Engineer: The target is a YdhG-like domain-containing protein from Hyphomicrobiales: MLQSAPSIAEEIKYGGILFSSRAAFCGVFPYAGHVTLEFSAGASLPDRYRLLQGQGKLRRHIKLFAVPDIQDRHVAEYVELARQAADA

The starting antibody Fv, numbered sequentially along each chain, is: VH: QVQLVQSGAEVKKPGSSVKVSCKSSGGSIKNSAVSWVRQAPGQGLDWMGGIIVSIGRAAYAQKFQGRVTISADIFSNTAYMELNSLTSEDTAVYFCARRDLDNNDDEFKVWGQGTTVTVSS VL: QSALTQPPAVSGTPGQRVTISCSGSDSDLGFNYVNWYQQFPGTAPKLLIYSNSYRASVVPDRFSGSKSGTSASLAISGLQSEDEAEYYCAANAFPTPYSVFGGGTQLTVL

Folding the sequences together gives this model.
Amino acid sequence: MLQSAPSIAEEIKYGGILFSSRAAFCGVFPYAGHVTLEFSAGASLPDRYRLLQGQGKLRRHIKLFAVPDIQDRHVAEYVELARQAADA
Amino acid sequence: QVQLVQSGAEVKKPGSSVKVSCKSSGGSIKNSAVSWVRQAPGQGLDWMGGIIVSIGRAAYAQKFQGRVTISADIFSNTAYMELNSLTSEDTAVYFCARRDLDNNDDEFKVWGQGTTVTVSS
Amino acid sequence: QSALTQPPAVSGTPGQRVTISCSGSDSDLGFNYVNWYQQFPGTAPKLLIYSNSYRASVVPDRFSGSKSGTSASLAISGLQSEDEAEYYCAANAFPTPYSVFGGGTQLTVL
């Protein structure tokens, strides 16, 4: 095998947590009334549920206001899509 | 057509404070981050800090932590930067700059004209 | 002490192509996208390039940007005397208030 499966790295920076594998793919930024999930290459991700917010060229985000939003907004699916895109 | 208009030049004594205003016209600052960047004579741009206006969350460069306060008032559409305990090394042009948090492009499209602060005895 | 590293100066003659480099950490440039600003003496910086390679409004197409990993570059083709200015690379950490700047590069046109 030319490459092992990449591990996920975490870095605390900018008041949040940055996640990377082969490349950065997601950031988690807690605020007083919500948590923002930022996807560096979010514009290129499949958006099956139309939950990706933002109108920029590259970045997208999802705001989470309560714990049920984690499941209700399909966070695990979007995070895995972002990780897969970063490892491709 | 968004513009940022800053307060006028100031001359200060060492040990005093300065508060610079940055008024936005042509659009609300509510959905923006506003940053303050200074430039000493012959030097580069030096980021001091910024604020997410809608939630009032400020962050500061370590170099200025404890001496700078950045705030915003949505009603007056104005951001402020206050720098305390001035020394001659604080002589610079102070810029405000704005980026739109809704569009995610994350660039400073709009800059104020700059405010010259001179600290001398 | 700048978070992003730029050469302090570059020069060229009219008609030449010049490049200005910018490098940073994984968290500054691996995670974030690069913007470029042009600054003439006595004026505020002006946005030139955003999101690595997109030109701001009314910027001539002889200005181009690129980024690979933690290295970015601004290229100016067809160099003109009015391009003599200071150039800064920068990044903003969306959705936070944090920004990082390069030390600046003085471009001289001979």

Where do they meet?

Analyst: The light chain covers target Lys13, Tyr14 and a strand surface around Phe29 and Glu38. Heavy-chain CDR-H2 rests on target Tyr31, and both chains reach the target loop from Gly54 to Arg59. All structures and outcomes here are computed, with none confirmed by experiment.

Engineer: How would you tag heavy-chain D105Q: better, worse or tie?

Analyst: Far worse, by prediction. Asp105 in CDR-H3 lies against target Gly56 and hydrogen-bonds to the Lys57 backbone. With the longer, neutral glutamine, no reliable pose emerges, suggesting that a short acid suits this basic loop.

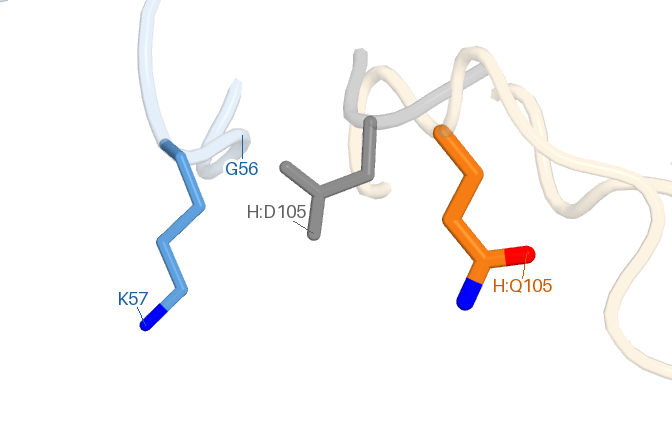
Heavy-chain D105Q beside target Gly56 and Lys57, with the old side chain gray, the new one orange and target residues blue. These views use one predicted model apiece and draw its polar contacts as dashes; the text counts only contacts that most of the models share.

Engineer: Is heavy-chain D106V with light-chain N92D stronger or weaker than the parent?

Analyst: Weaker in the model. Asp106 only grazes target Arg59, while Asn92 hydrogen-bonds to it through its own backbone. The variant has no dependable placement, and neither mutation can be blamed alone.

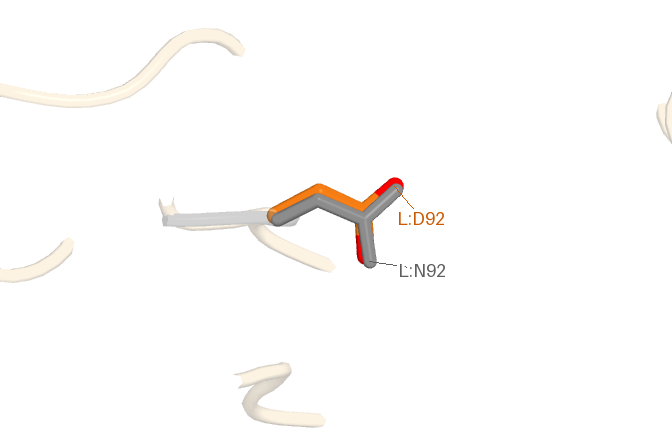
Light-chain N92D, with no target residue near enough to draw.

Engineer: Does light-chain Y33D improve binding?

Analyst: Yes, predicted binding goes up. Tyr33 in CDR-L1 touches target Ser40, Leu58 and Arg59 and hydrogen-bonds to the Ser40 backbone. Aspartate trades most of that for a salt bridge with Arg59, while light-chain Phe31 shifts toward target Phe25 and Ser40. Pairing the charge probably outweighs the ring's packing. This becomes the parent.

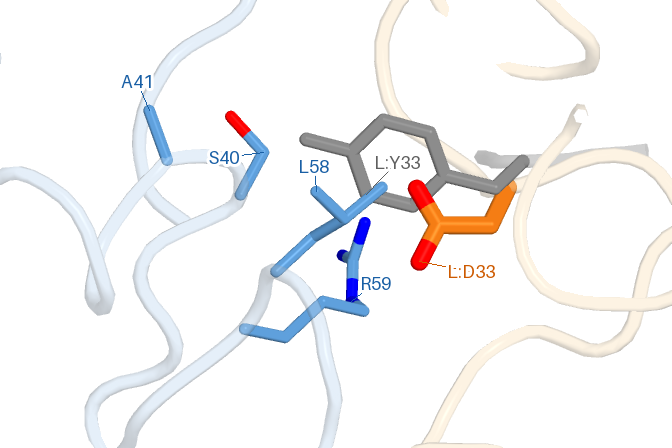
Light-chain Y33D with target Ser40, Leu58 and Arg59.

Engineer: Is light-chain Y54F an improvement or a regression?

Analyst: Neither; it is modelled on par. Both rings lie against target Lys57, so this CDR-L2 hydroxyl seems dispensable. The parent keeps tyrosine.

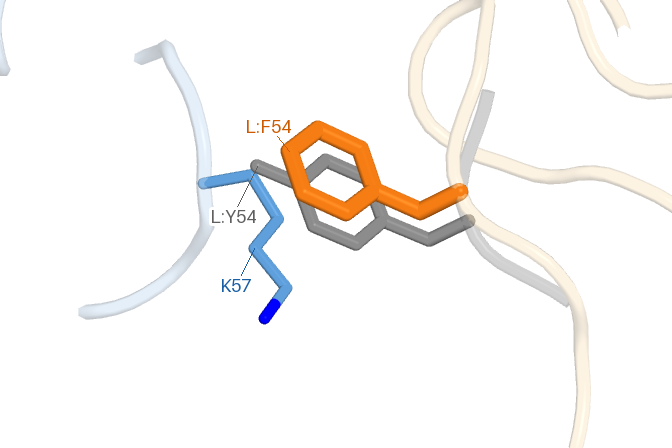
Light-chain Y54F with target Lys57.

Engineer: Would light-chain F94I/T96E be a stronger or weaker candidate?

Analyst: Much weaker, the prediction suggests. In CDR-L3, Phe94 contacts target Glu38 and His61, and Thr96 contacts Tyr14 and Phe29. The variant finds no convincing pose. Losing the ring could hurt, as could placing an acid among aromatics.

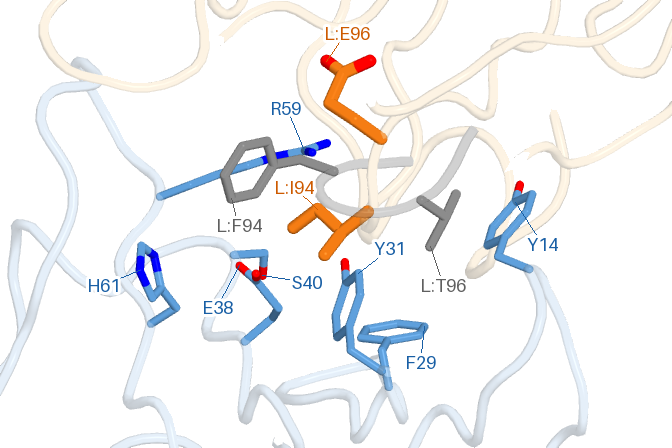
Light-chain F94I/T96E with target Tyr14, Phe29, Glu38 and His61.

Engineer: Is heavy-chain N104H/F108S worse than the parent?

Analyst: No, it is predicted to bind better. Asn104 already reaches target Gln55, Arg59 and His61. Histidine retains those partners, adds a hydrogen bond to Glu38 and touches Gly54 and Arg60. Its polar ring plausibly fills the space better, but position 108, despite having no steady target contact, could contribute indirectly. Both mutations carry forward.

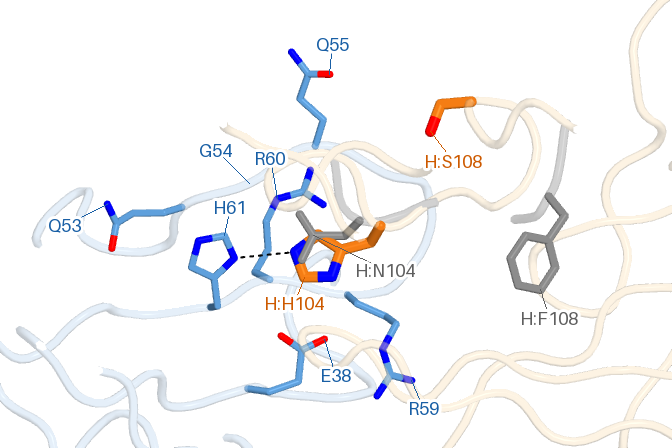
Heavy-chain N104H/F108S with target Glu38, Gln55, Arg59 and His61.

Engineer: Better, worse or tie for light-chain A93V/T96L?

Analyst: Worse, as computed. Valine keeps alanine's contact with target Tyr14, but leucine loses threonine's contact with Phe29 and merely brushes Tyr31. Light-chain Asn32 also loses its hydrogen bond to Tyr14. The added bulk may unsettle CDR-L3.

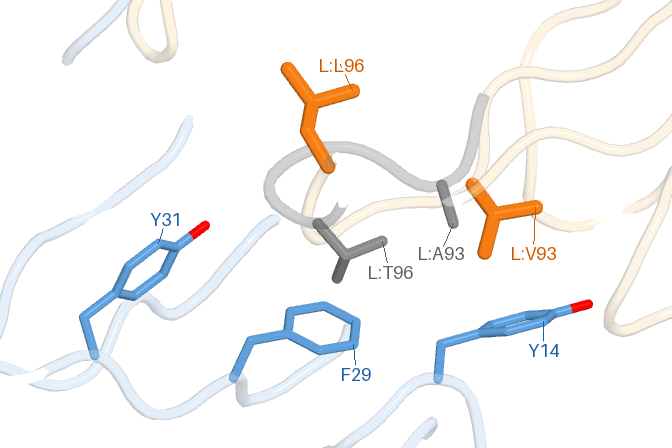
Light-chain A93V/T96L with target Tyr14, Phe29 and Tyr31.

Engineer: Is light-chain D33W a stronger binder or a weaker one?

Analyst: A far weaker one, by prediction. Asp33 sits against target Leu58 and pairs with Arg59. Tryptophan is bulky and cannot form that salt bridge, and the complex has no trustworthy pose.

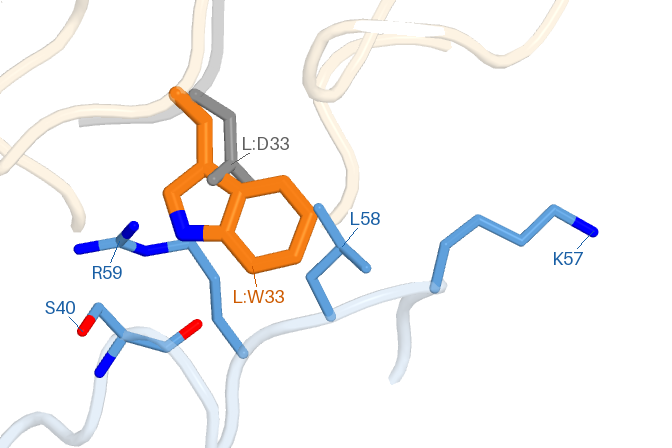
Light-chain D33W, overlaid on the parent's pose, with target Leu58 and Arg59.

Engineer: Does light-chain D33Y help binding?

Analyst: No, modelled binding falls sharply. Restoring tyrosine removes the charge facing target Arg59, and the pose becomes uncertain. The starting design accommodates this tyrosine, so its cost may depend on the heavy-chain mutations added since.

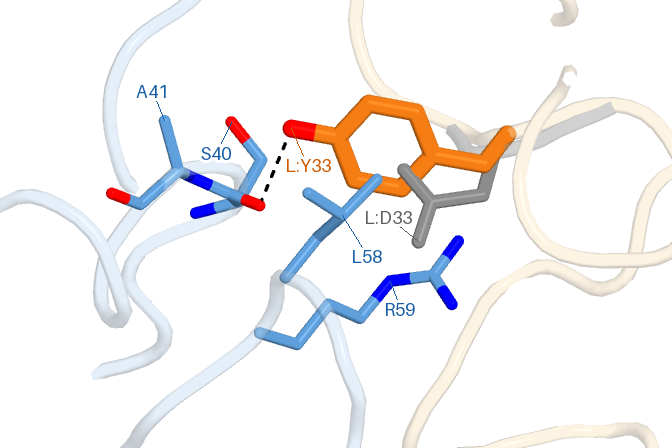
Light-chain D33Y with target Ser40, Leu58 and Arg59.

Engineer: Improvement or regression for light-chain F31E?

Analyst: A large predicted regression. Phe31 in CDR-L1 nestles among target Leu18, Ala24, Phe25, Cys26 and Ser40, with its backbone bonded to Arg59. Glutamate gives no reliable pose, probably because burying a charge in this mostly nonpolar patch is costly.

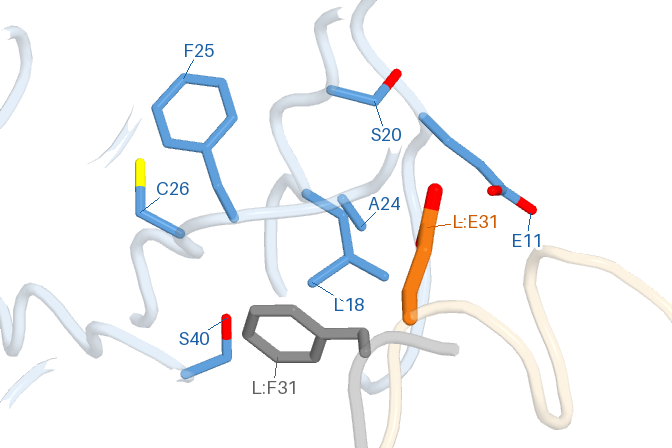
Light-chain F31E, overlaid on the parent's pose, with target Leu18, Ala24, Phe25 and Cys26.

Engineer: Would heavy-chain I52K be stronger or weaker?

Analyst: Neither; it looks equivalent in the model. Lysine preserves isoleucine's packing on target Tyr31 and hydrogen-bonds to the Pro30 backbone. However, heavy-chain Arg57 loses its own bond to Pro30, and light-chain Pro95 loses one to Tyr31. The changes may cancel, and Ile52 stays.

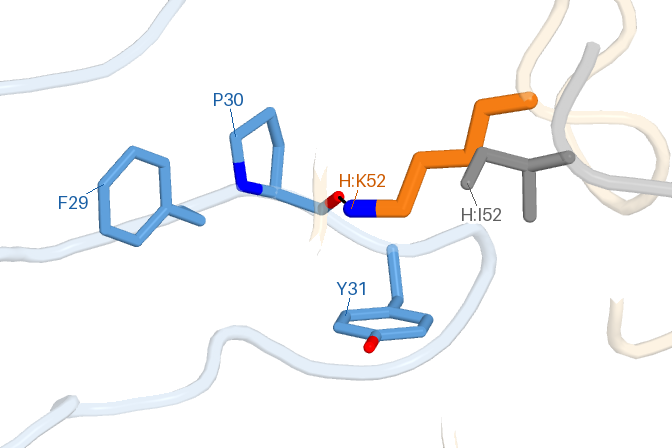
Heavy-chain I52K with target Pro30 and Tyr31.

Engineer: Is light-chain Y98W worse at binding?

Analyst: Yes, it is predicted to be far worse. Tryptophan touches target Tyr14 as tyrosine does, but the pose shifts. Despite new contacts elsewhere, heavy-chain His104 loses target Glu38, Gly54 and Arg60. The larger ring may force the displacement.

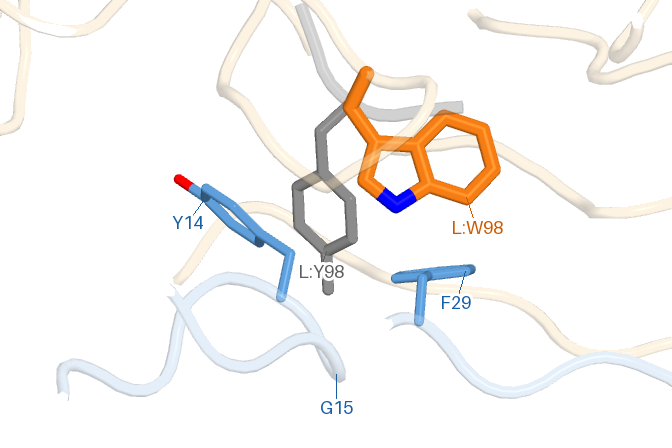
Light-chain Y98W with target Tyr14, Gly15 and Phe29.

Engineer: Which tag fits light-chain N52G/A93D?

Analyst: Far worse, computationally. Asn52 scarcely reaches target Leu58, while Ala93 rests on Tyr14. No credible pose remains. An acid against that ring may be unfavorable, though glycine could also loosen CDR-L2.

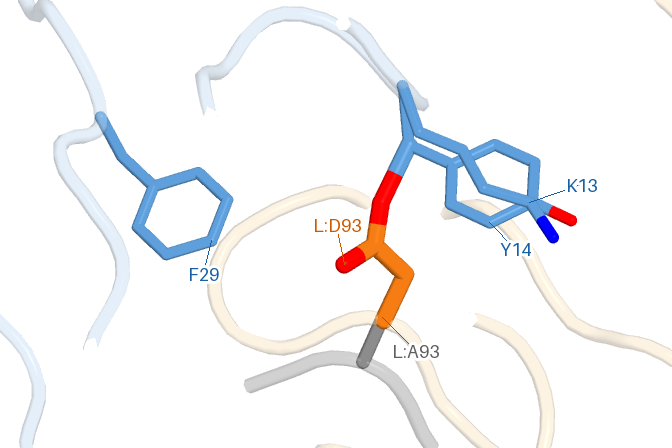
Light-chain A93D with target Lys13, Tyr14 and Phe29.

Engineer: Is light-chain D28N/F94L stronger or weaker than the parent?

Analyst: Much weaker in prediction. Asp28 forms a salt bridge with target Lys13 and a hydrogen bond to Tyr14; asparagine loses both. Position 94 only skims target Phe29, Glu38 and Arg59 with either side chain. The lost charge is the likelier cause, though this round does not isolate it.

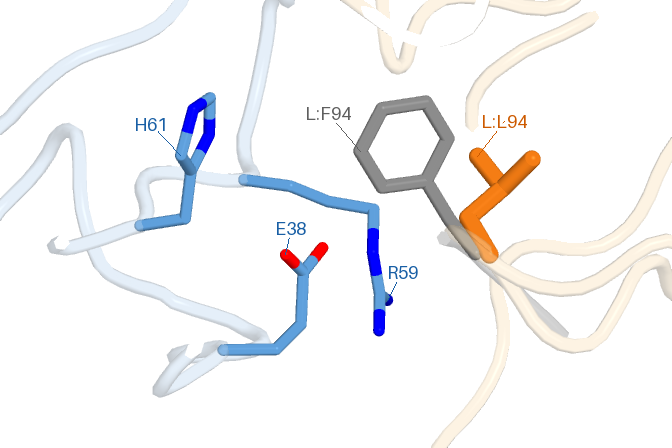
Light-chain F94L with target Glu38, Arg59 and His61.

Engineer: Does heavy-chain R57T bind better?

Analyst: Yes, expected binding rises. Arginine hydrogen-bonds to the target Pro30 backbone, whereas the compact threonine packs on Tyr31. Elsewhere, target Lys57 gains a salt bridge with heavy-chain Asp105 and a hydrogen bond with light-chain Tyr50. Heavy-chain His104 loses target Glu38, Gly54 and Arg60, so those contacts appear expendable. The benefit may come from the whole interface resettling. This is the new parent.

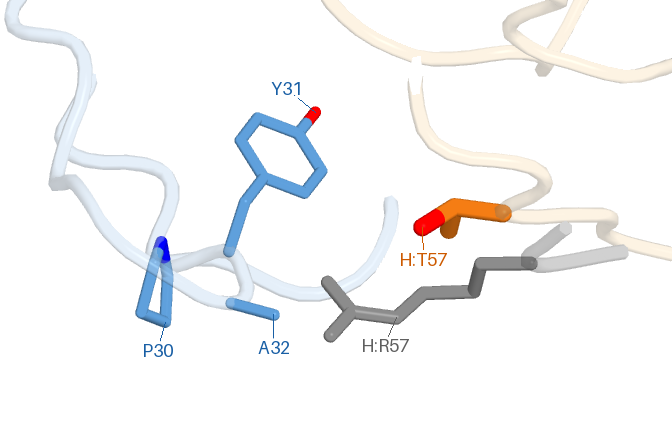
Heavy-chain R57T with target Pro30, Tyr31 and Ala32.

Engineer: Is light-chain D33E/Y98V an improvement or a regression?

Analyst: A modelled regression. Glutamate touches target Leu58 and Arg59 but loses aspartate's salt bridge, perhaps because it is too long. Valine still meets target Tyr14, with less surface to offer than tyrosine. Either could be responsible.

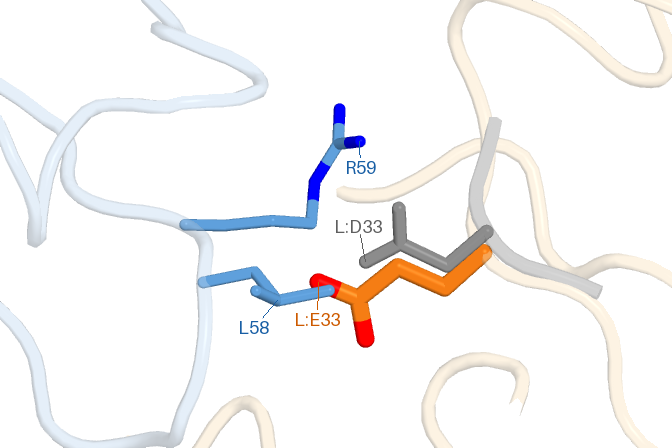
Light-chain D33E with target Leu58 and Arg59.

Engineer: Which design is best overall?

Analyst: The one combining light-chain Y33D with heavy-chain R57T/N104H/F108S. It is predicted to bind far better than the start, with moderate confidence in the interface: VH: QVQLVQSGAEVKKPGSSVKVSCKSSGGSIKNSAVSWVRQAPGQGLDWMGGIIVSIGTAAYAQKFQGRVTISADIFSNTAYMELNSLTSEDTAVYFCARRDLDNHDDESKVWGQGTTVTVSS VL: QSALTQPPAVSGTPGQRVTISCSGSDSDLGFNDVNWYQQFPGTAPKLLIYSNSYRASVVPDRFSGSKSGTSASLAISGLQSEDEAEYYCAANAFPTPYSVFGGGTQLTVL

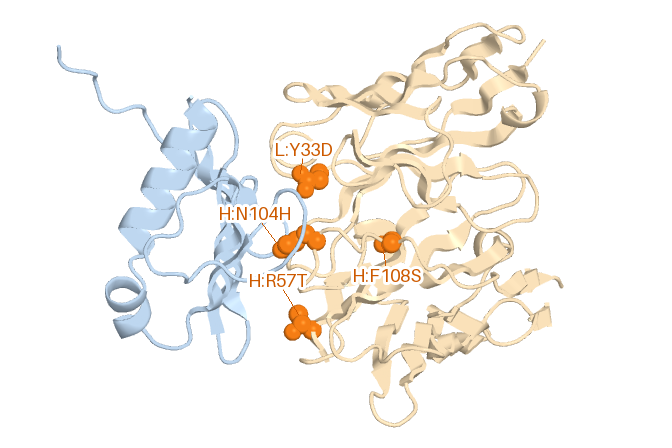
The final complex, with the target pale blue, the binder pale orange and the side chains changed from the start as orange spheres.

Engineer: What does this target want from a binder?

Analyst: The predictions favor short acids facing its basic residues: light-chain Asp33 at target Arg59, heavy-chain Asp105 at Lys57 and, less cleanly tested, light-chain Asp28 at Lys13. They favor light-chain Phe31 in the nonpolar patch around target Leu18, and light-chain Tyr98 against Tyr14. On the heavy chain, threonine at 57 suits target Tyr31, and histidine at 104, tested only with Ser108, fits beside Arg59.

On the light chain, they argue against an acid at 31, aromatics at 33 and tryptophan at 98. Paired mutations also suggest keeping Phe94 and avoiding extra bulk or acids at 93 and 96, where small, uncharged side chains meet the target's aromatic rings.